# Design review: a minibinder against a DUF559 domain-containing protein

The target was a DUF559 domain-containing protein from Alphaproteobacteria.

Target sequence: MRAPVLTQKRARSLRRAMTPPEAALWLRLRARKPGRSTFRRQHAVGPYILDFYCAALRLAVEIDGSTHLSEDAAAHDARRTAWLNAQGIEVIRIPAVDVLRDADTAAEYIWQVAAARLASRAQIP

Starting binder sequence: MSVEELRREIAKIIRRIIRIVRKRGGSPHLLEFLQFVVPKNNSSSDLERLLKRLRRMLEELEREQ

Here is the predicted structure of the unmutated complex.
């Protein structure tokens, strides 16, 4: 499976072509604050590309733009989530409409999940 | 304020904001997600920041009435 030029063009295009909800959420997630972990955009993990990913916490954030799912699409989403969970990656899915309605609250929700996950990892004996 | 007291105050304010948002035909989904995750947060400083933000949000909503 070698298509490095095409794959690279697709990855660059996805990173540069943010949708409005992705752009709004990124503005909040990229804001650096002492003690907060860093998110990356369009991060590849195994066979998947994640909308946002924090490697330090193994926390993925997915913006869900679909308002209706076929059985095939729902099954694919379930296998994607199961595979990511098996790698120790927690996945947050936020509907695009909710991000557009209130990106500040969406970012706060993400940071609350991050804080809970950080606290849990620090307490492992 | 203890972590349990902070969680209780946050839940109370979120419920009030949810009522206002629903009455205005809005979507409370993100606030409902916050209610699920807050009991998992043991950091009083994180919870204090969230409480301050929620209080400001409630004040703004009530002023618009």
């Amino acid at each position: 499976m070698r298509a490095p030029v095409l794959t690279q063009k697709r990855a660059r295009s996805l990173r540069r072509a943010m949708t409005p909800p992705e752009a709004a959420l990124w503005l909040r997630l990229r804001a650096r604050k002492p003690g907060r972990s860093t998110f990356r955009r369009q991060h590849a993990v195994g066979p998947y590309i994640l909308d946002f990913y924090c490697a330090a916490l193994r926390l993925a954030v997915e913006i869900d733009g679909s308002t209706h799912l076929s059985e095939d699409a729902a099954a694919h989403d379930a296998r994607r989530t199961a595979w990511l969970n098996a790698q120790g990656i927690e996945v947050i899915r936020i509907p695009a409409v909710d991000v557009l309605r209130d990106a500040d609250t969406a970012a706060e929700y993400i940071w609350q999940v991050a804080a809970a996950r950080l606290a849990s990892r620090a307490q492992i004996p | 304020m203890s972590v349990e007291e902070l969680r209780r105050e946050i839940a109370k304010i979120i419920r009030r904001i949810i009522r206002i948002v629903r009455k205005r035909g809005g979507s409370p989904h993100l606030l409902e997600f916050l209610q699920f995750v807050v009991p998992k947060n043991n950091s009083s400083s994180d919870l204090e920041r969230l409480l301050k933000r929620l209080r400001r949000m409630l004040e703004e909503l009530e002023r618009e009435q």

All structures and outcomes here were computed from predicted binding interfaces, and none was measured.

## L34Y, D46E and R49V

The first candidate combined L34Y, D46E and R49V, and the model rated it less likely to bind than the starting design. Binder L34, in helix 2, had packed against target Y109 and Q112, where tyrosine may have been too bulky. In binder helix 3, D46 had grazed target Q112 and A115, and R49 had sat near the like-charged target R36. The candidate had no reliable pose, so its new contacts were unknown.

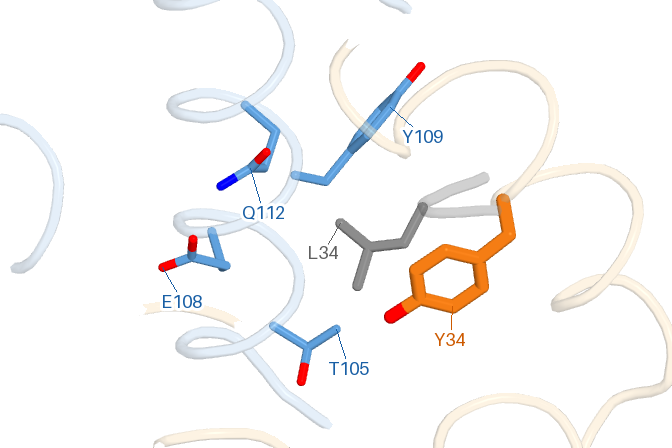
L34Y overlaid on the parent's pose, with the old side chain gray, the new one orange and target T105, E108, Y109 and Q112 blue. Only one of the repeated predictions is pictured each time, with dashes for its possible hydrogen bonds; the description keeps to bonds found in a majority of the models.

## D46L and R53L

D46L with R53L lowered the predicted chance of binding. Binder R53, in helix 3, had rested against target D104 and E108. Leucine offered those acids no positive charge, a plausible cost, but the uncertain placement left neither change clearly responsible.

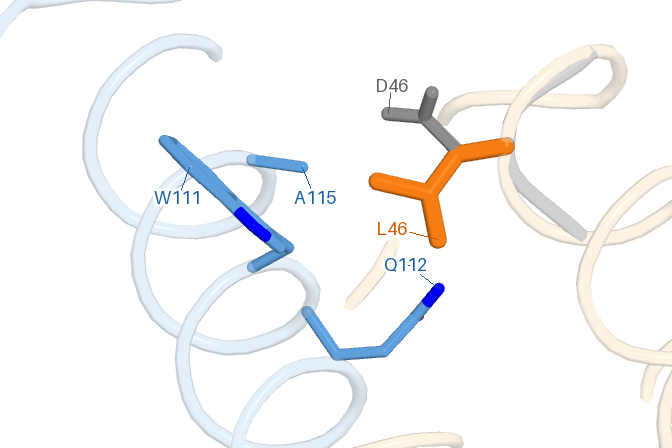
D46L overlaid on the parent's pose, beside target W111, Q112 and A115.

## L30V, L34V and L50M

With L30V, L34V and L50M, binding was less likely in the model. Binder L30, in helix 2, had packed against target D98, T105 and A106, and L50, in helix 3, against target E108 and Q112. No dependable pose emerged, perhaps because the shorter valines left gaps.

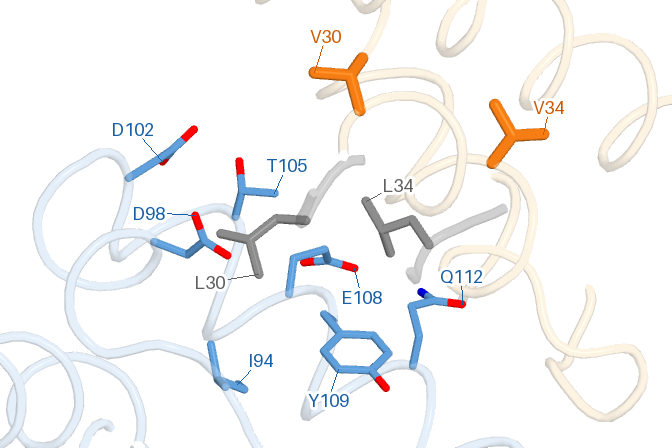
L30V and L34V overlaid on the parent's pose, near target D98, T105, Y109 and Q112.

## L34K

L34K alone made the binder less likely to bind, by the model. It put a charge where leucine had covered target Y109 and Q112. The complex could not be placed with confidence, suggesting that this spot preferred a nonpolar side chain.

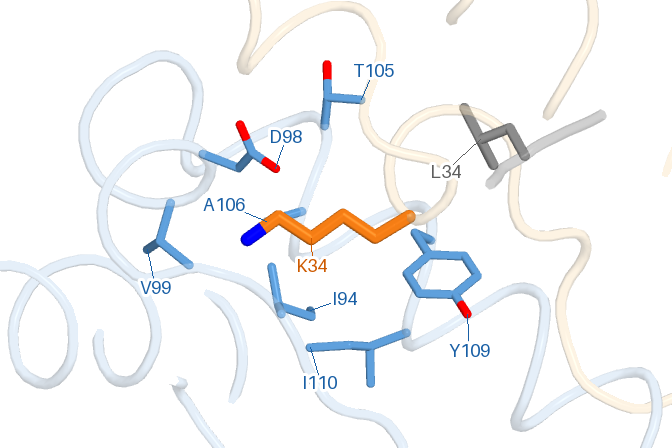
L34K overlaid on the parent's pose, near target T105, A106 and Y109.

## L30V, D46N and L47R

The model judged L30V, D46N and L47R together less likely to bind. Binder D46 and L47, both in helix 3, had only brushed the target around Q112. Shortening the more closely packed L30 was again a suspect, though neither a trustworthy pose nor a single change confirmed it.

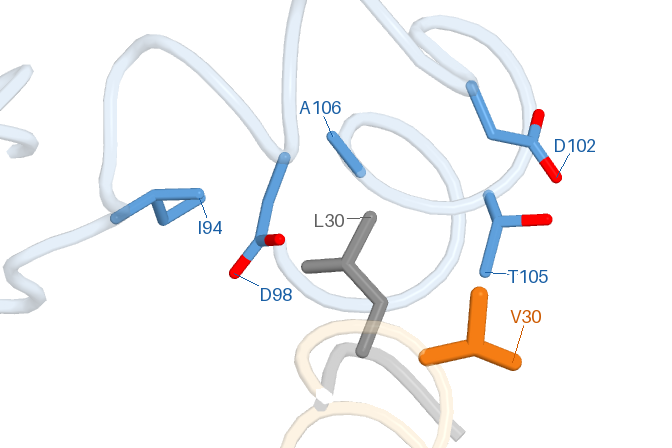
L30V overlaid on the parent's pose, near target D98, T105 and A106.

## L34P

Predicted binding became less likely with L34P, and the pose was unresolved. Proline lacks a backbone hydrogen-bond donor, so it may have distorted binder helix 2 while removing leucine's packing on target Y109 and Q112.

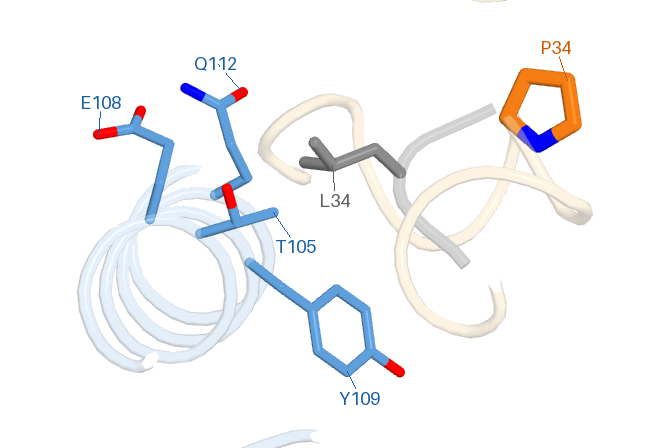
L34P overlaid on the parent's pose, beside target T105, E108, Y109 and Q112.

## H29R

H29R made the binder more likely to bind, by the model, and this candidate became the parent. In binder helix 2, histidine had scarcely reached target D98. Arginine formed a salt bridge with that acid and packed against target P95, probably thanks to its longer reach and positive charge.

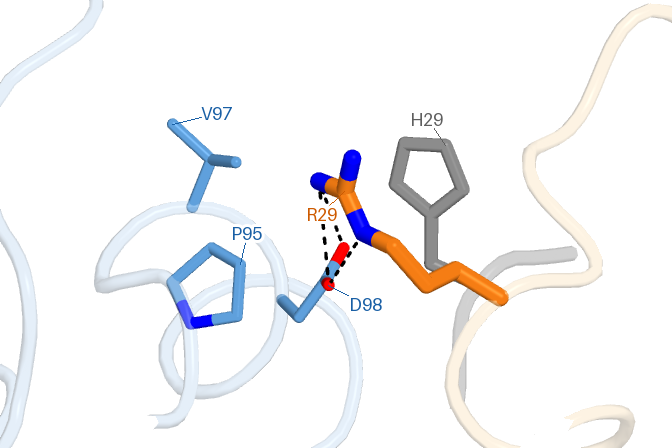
H29R beside target P95, V97 and D98.

## L30R and V37Q

L30R with V37Q left the candidate far less likely to bind than the parent, according to the model. Binder V37, in helix 2, had packed against target Y109, Q112 and V113, and L30 against target D98, T105 and A106. No credible pose remained, possibly because polar groups had entered two closely packed sites.

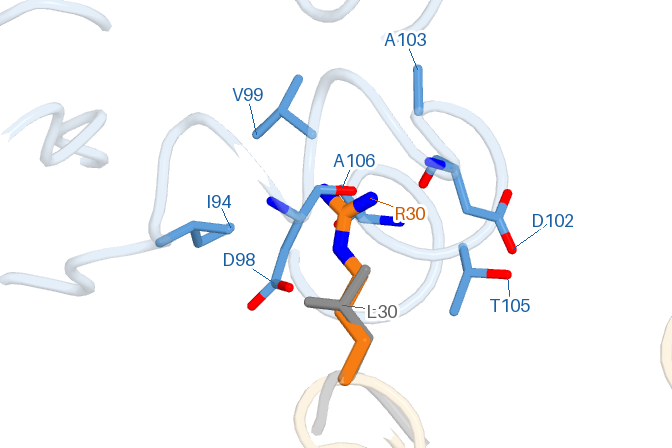
L30R overlaid on the parent's pose, near target D98, T105 and A106.

## R29N and L50I

The modelled chance of binding fell sharply with R29N and L50I. Short, neutral asparagine could not keep the salt bridge to target D98, and isoleucine reshaped the side chain that had met target E108 and Q112. With the pose uncertain, either could have mattered.

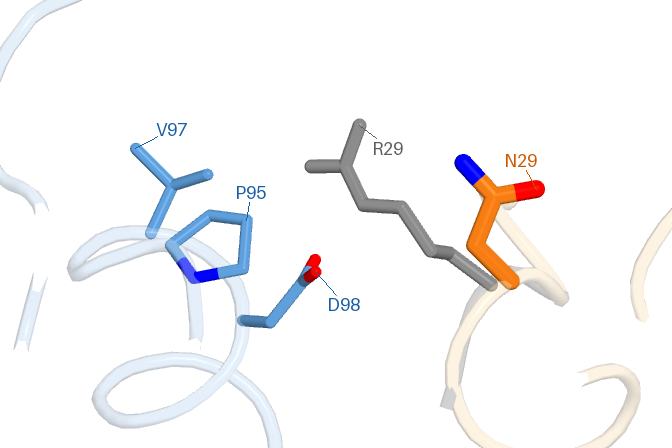
R29N overlaid on the parent's pose, beside target P95, V97 and D98.

## S27W, L30M and R53N

S27W, L30M and R53N gave a candidate that the model found much less likely to bind. Binder S27, in a loop, had lightly touched target D98 and R101, while R53 formed a salt bridge with target E108 in this parent. Added bulk, altered packing at binder position 30 or the lost charge could each explain the lack of a reliable pose.

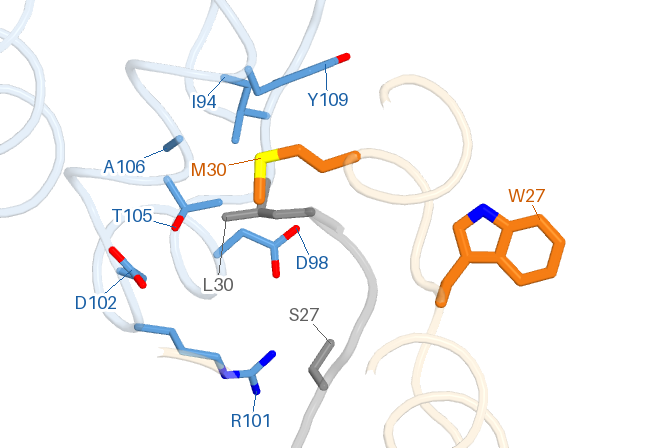
L30M and S27W near target D98, R101, T105 and A106.

## F33K

By the model, F33K alone made binding far less likely. Binder F33, in helix 2, had packed against target Y109. Losing that aromatic contact may have removed needed nonpolar surface, and the candidate had no settled placement.

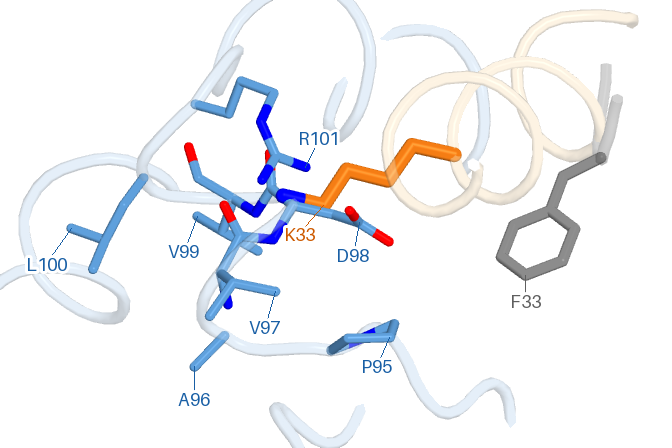
F33K overlaid on the parent's pose, with target P95 through R101 drawn.

## L31F and F33K

Pairing L31F with F33K produced a candidate more likely to bind, by the model, and it became the parent. In binder helix 2, L31 had made no steady target contact, whereas F31 packed against target T105. K33 still lay against target Y109, presumably through its hydrocarbon stem. Binder V38 gained contact with target Q112, and R29 lost its contact with target P95.

The only difference from the previous candidate was L31F, so it accounted for the reversal, perhaps by supplying nonpolar packing at a new spot. It was never tested without F33K.

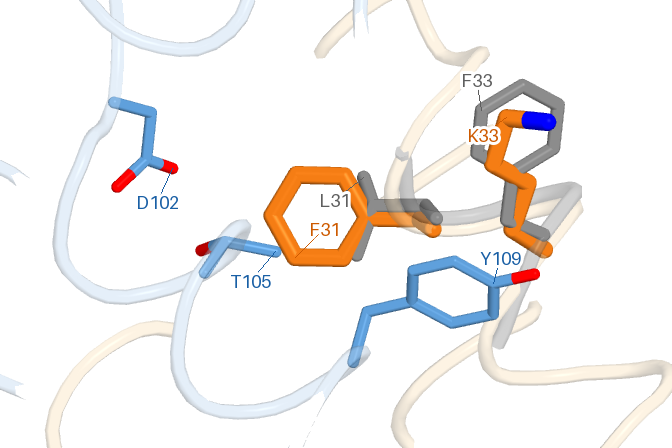
F33K and L31F beside target D102, T105 and Y109.

## L34I

L34I raised the predicted chance of binding and was carried forward. Leucine had packed against target Y109 and Q112, while isoleucine met target E108 and Y109. Binder V38 lost its contact with target Q112. The contacts did not clearly explain the gain, though a differently branched side chain of equal size may have fitted better.

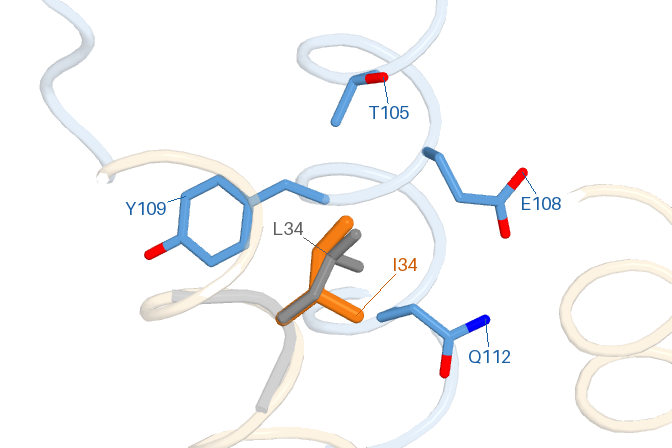
L34I beside target T105, E108, Y109 and Q112.

## R7H, K40R and R53K

The candidate with R7H, K40R and R53K was more likely to bind, by the model, and all three changes were kept. Binder position 7, in helix 1, had no steady target contact before or after. In helix 2, K40 had skimmed target A116 and A119, and R40 packed against A116.

In this parent, binder R53 had packed against target D104 and hydrogen-bonded to target T105, whereas K53 formed a salt bridge with target E108. Binder D46 also gained a hydrogen bond to target Q112. These contacts plausibly helped, but no change could be credited alone.

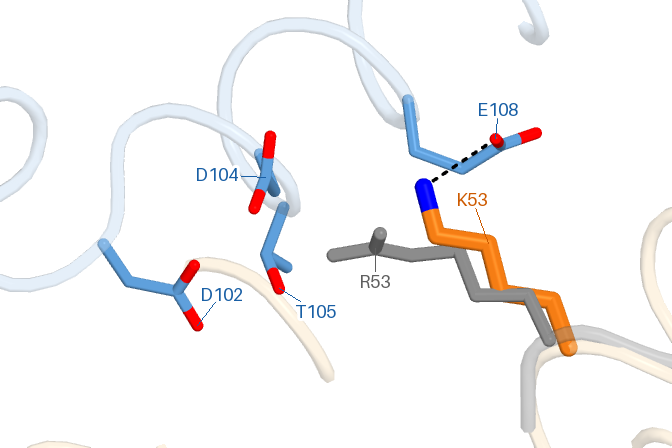
R53K beside target D102, D104, T105 and E108.

## K33F and I34V

K33F with I34V was far less likely to bind in the model. Binder K33 and I34 had both packed against target Y109, with I34 also reaching target E108. The new pose was unreliable. Earlier parents had accommodated F33, which cast suspicion on the smaller valine, although phenylalanine might also have fitted poorly alongside F31.

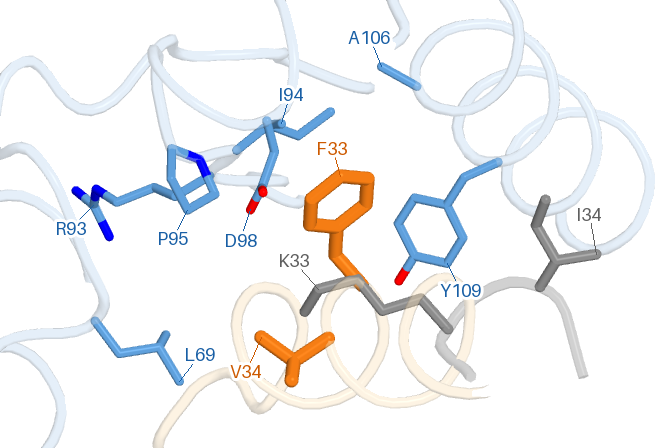
K33F and I34V near target P95, D98, A106 and Y109.

## F31H, K33H and K53R

Binding was predicted to be much less likely with F31H, K33H and K53R. The histidines replaced side chains packed against target T105 and Y109, and arginine replaced the lysine paired with target E108. No firm pose was found. A more polar ring at binder position 31 may have weakened the packing, but that change was not isolated.

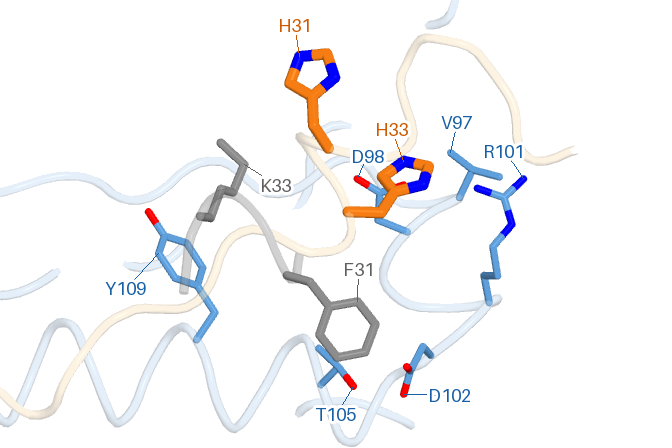
K33H and F31H overlaid on the parent's pose, near target D98, T105 and Y109.

## The final design

The best design carried H29R, L31F, F33K, L34I, R7H, K40R and R53K. By the model, it was far more likely to bind than the start, and its predicted interface was confident.

Final binder sequence: MSVEELHREIAKIIRRIIRIVRKRGGSPRLFEKIQFVVPRNNSSSDLERLLKKLRRMLEELEREQ

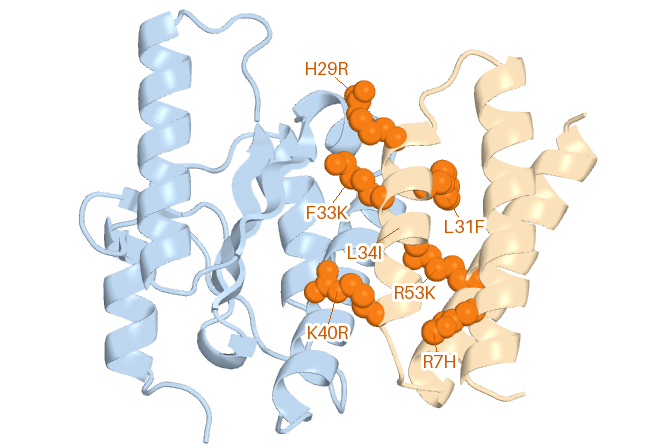
The final complex, with the target pale blue, the binder pale orange and side chains that differ from the start as orange spheres.

## What the predictions favored on this target

The predictions favored nonpolar packing from binder helix 2 along the target helix running from T105 to A116. Binder L30 covered target D98, T105 and A106, F31 met T105, I34 met E108 and Y109, and V37 met Y109, Q112 and V113. Binder V38 and L50 added packing on target Q112. Position 34 did best with isoleucine and accepted leucine, while lysine at 33 was favored only in the presence of F31.

Around this core, the preferred designs paired positive side chains with target acids: binder R29 with D98, and binder R49 and K53 with E108. Binder N41 and D46 hydrogen-bonded to target Q112, and R40 rested on target A116. Like charges remained close between binder R29 and target R101, and between binder R49 and target R36, with no isolated test of their cost.

The clearest changes to avoid were lysine or proline at binder position 34, and F33K without F31. The predictions also disfavored every candidate that replaced L30, V37 or L50, put valine or tyrosine at 34, or removed the positive charge of R29 or R53, though each of those came bundled with other changes.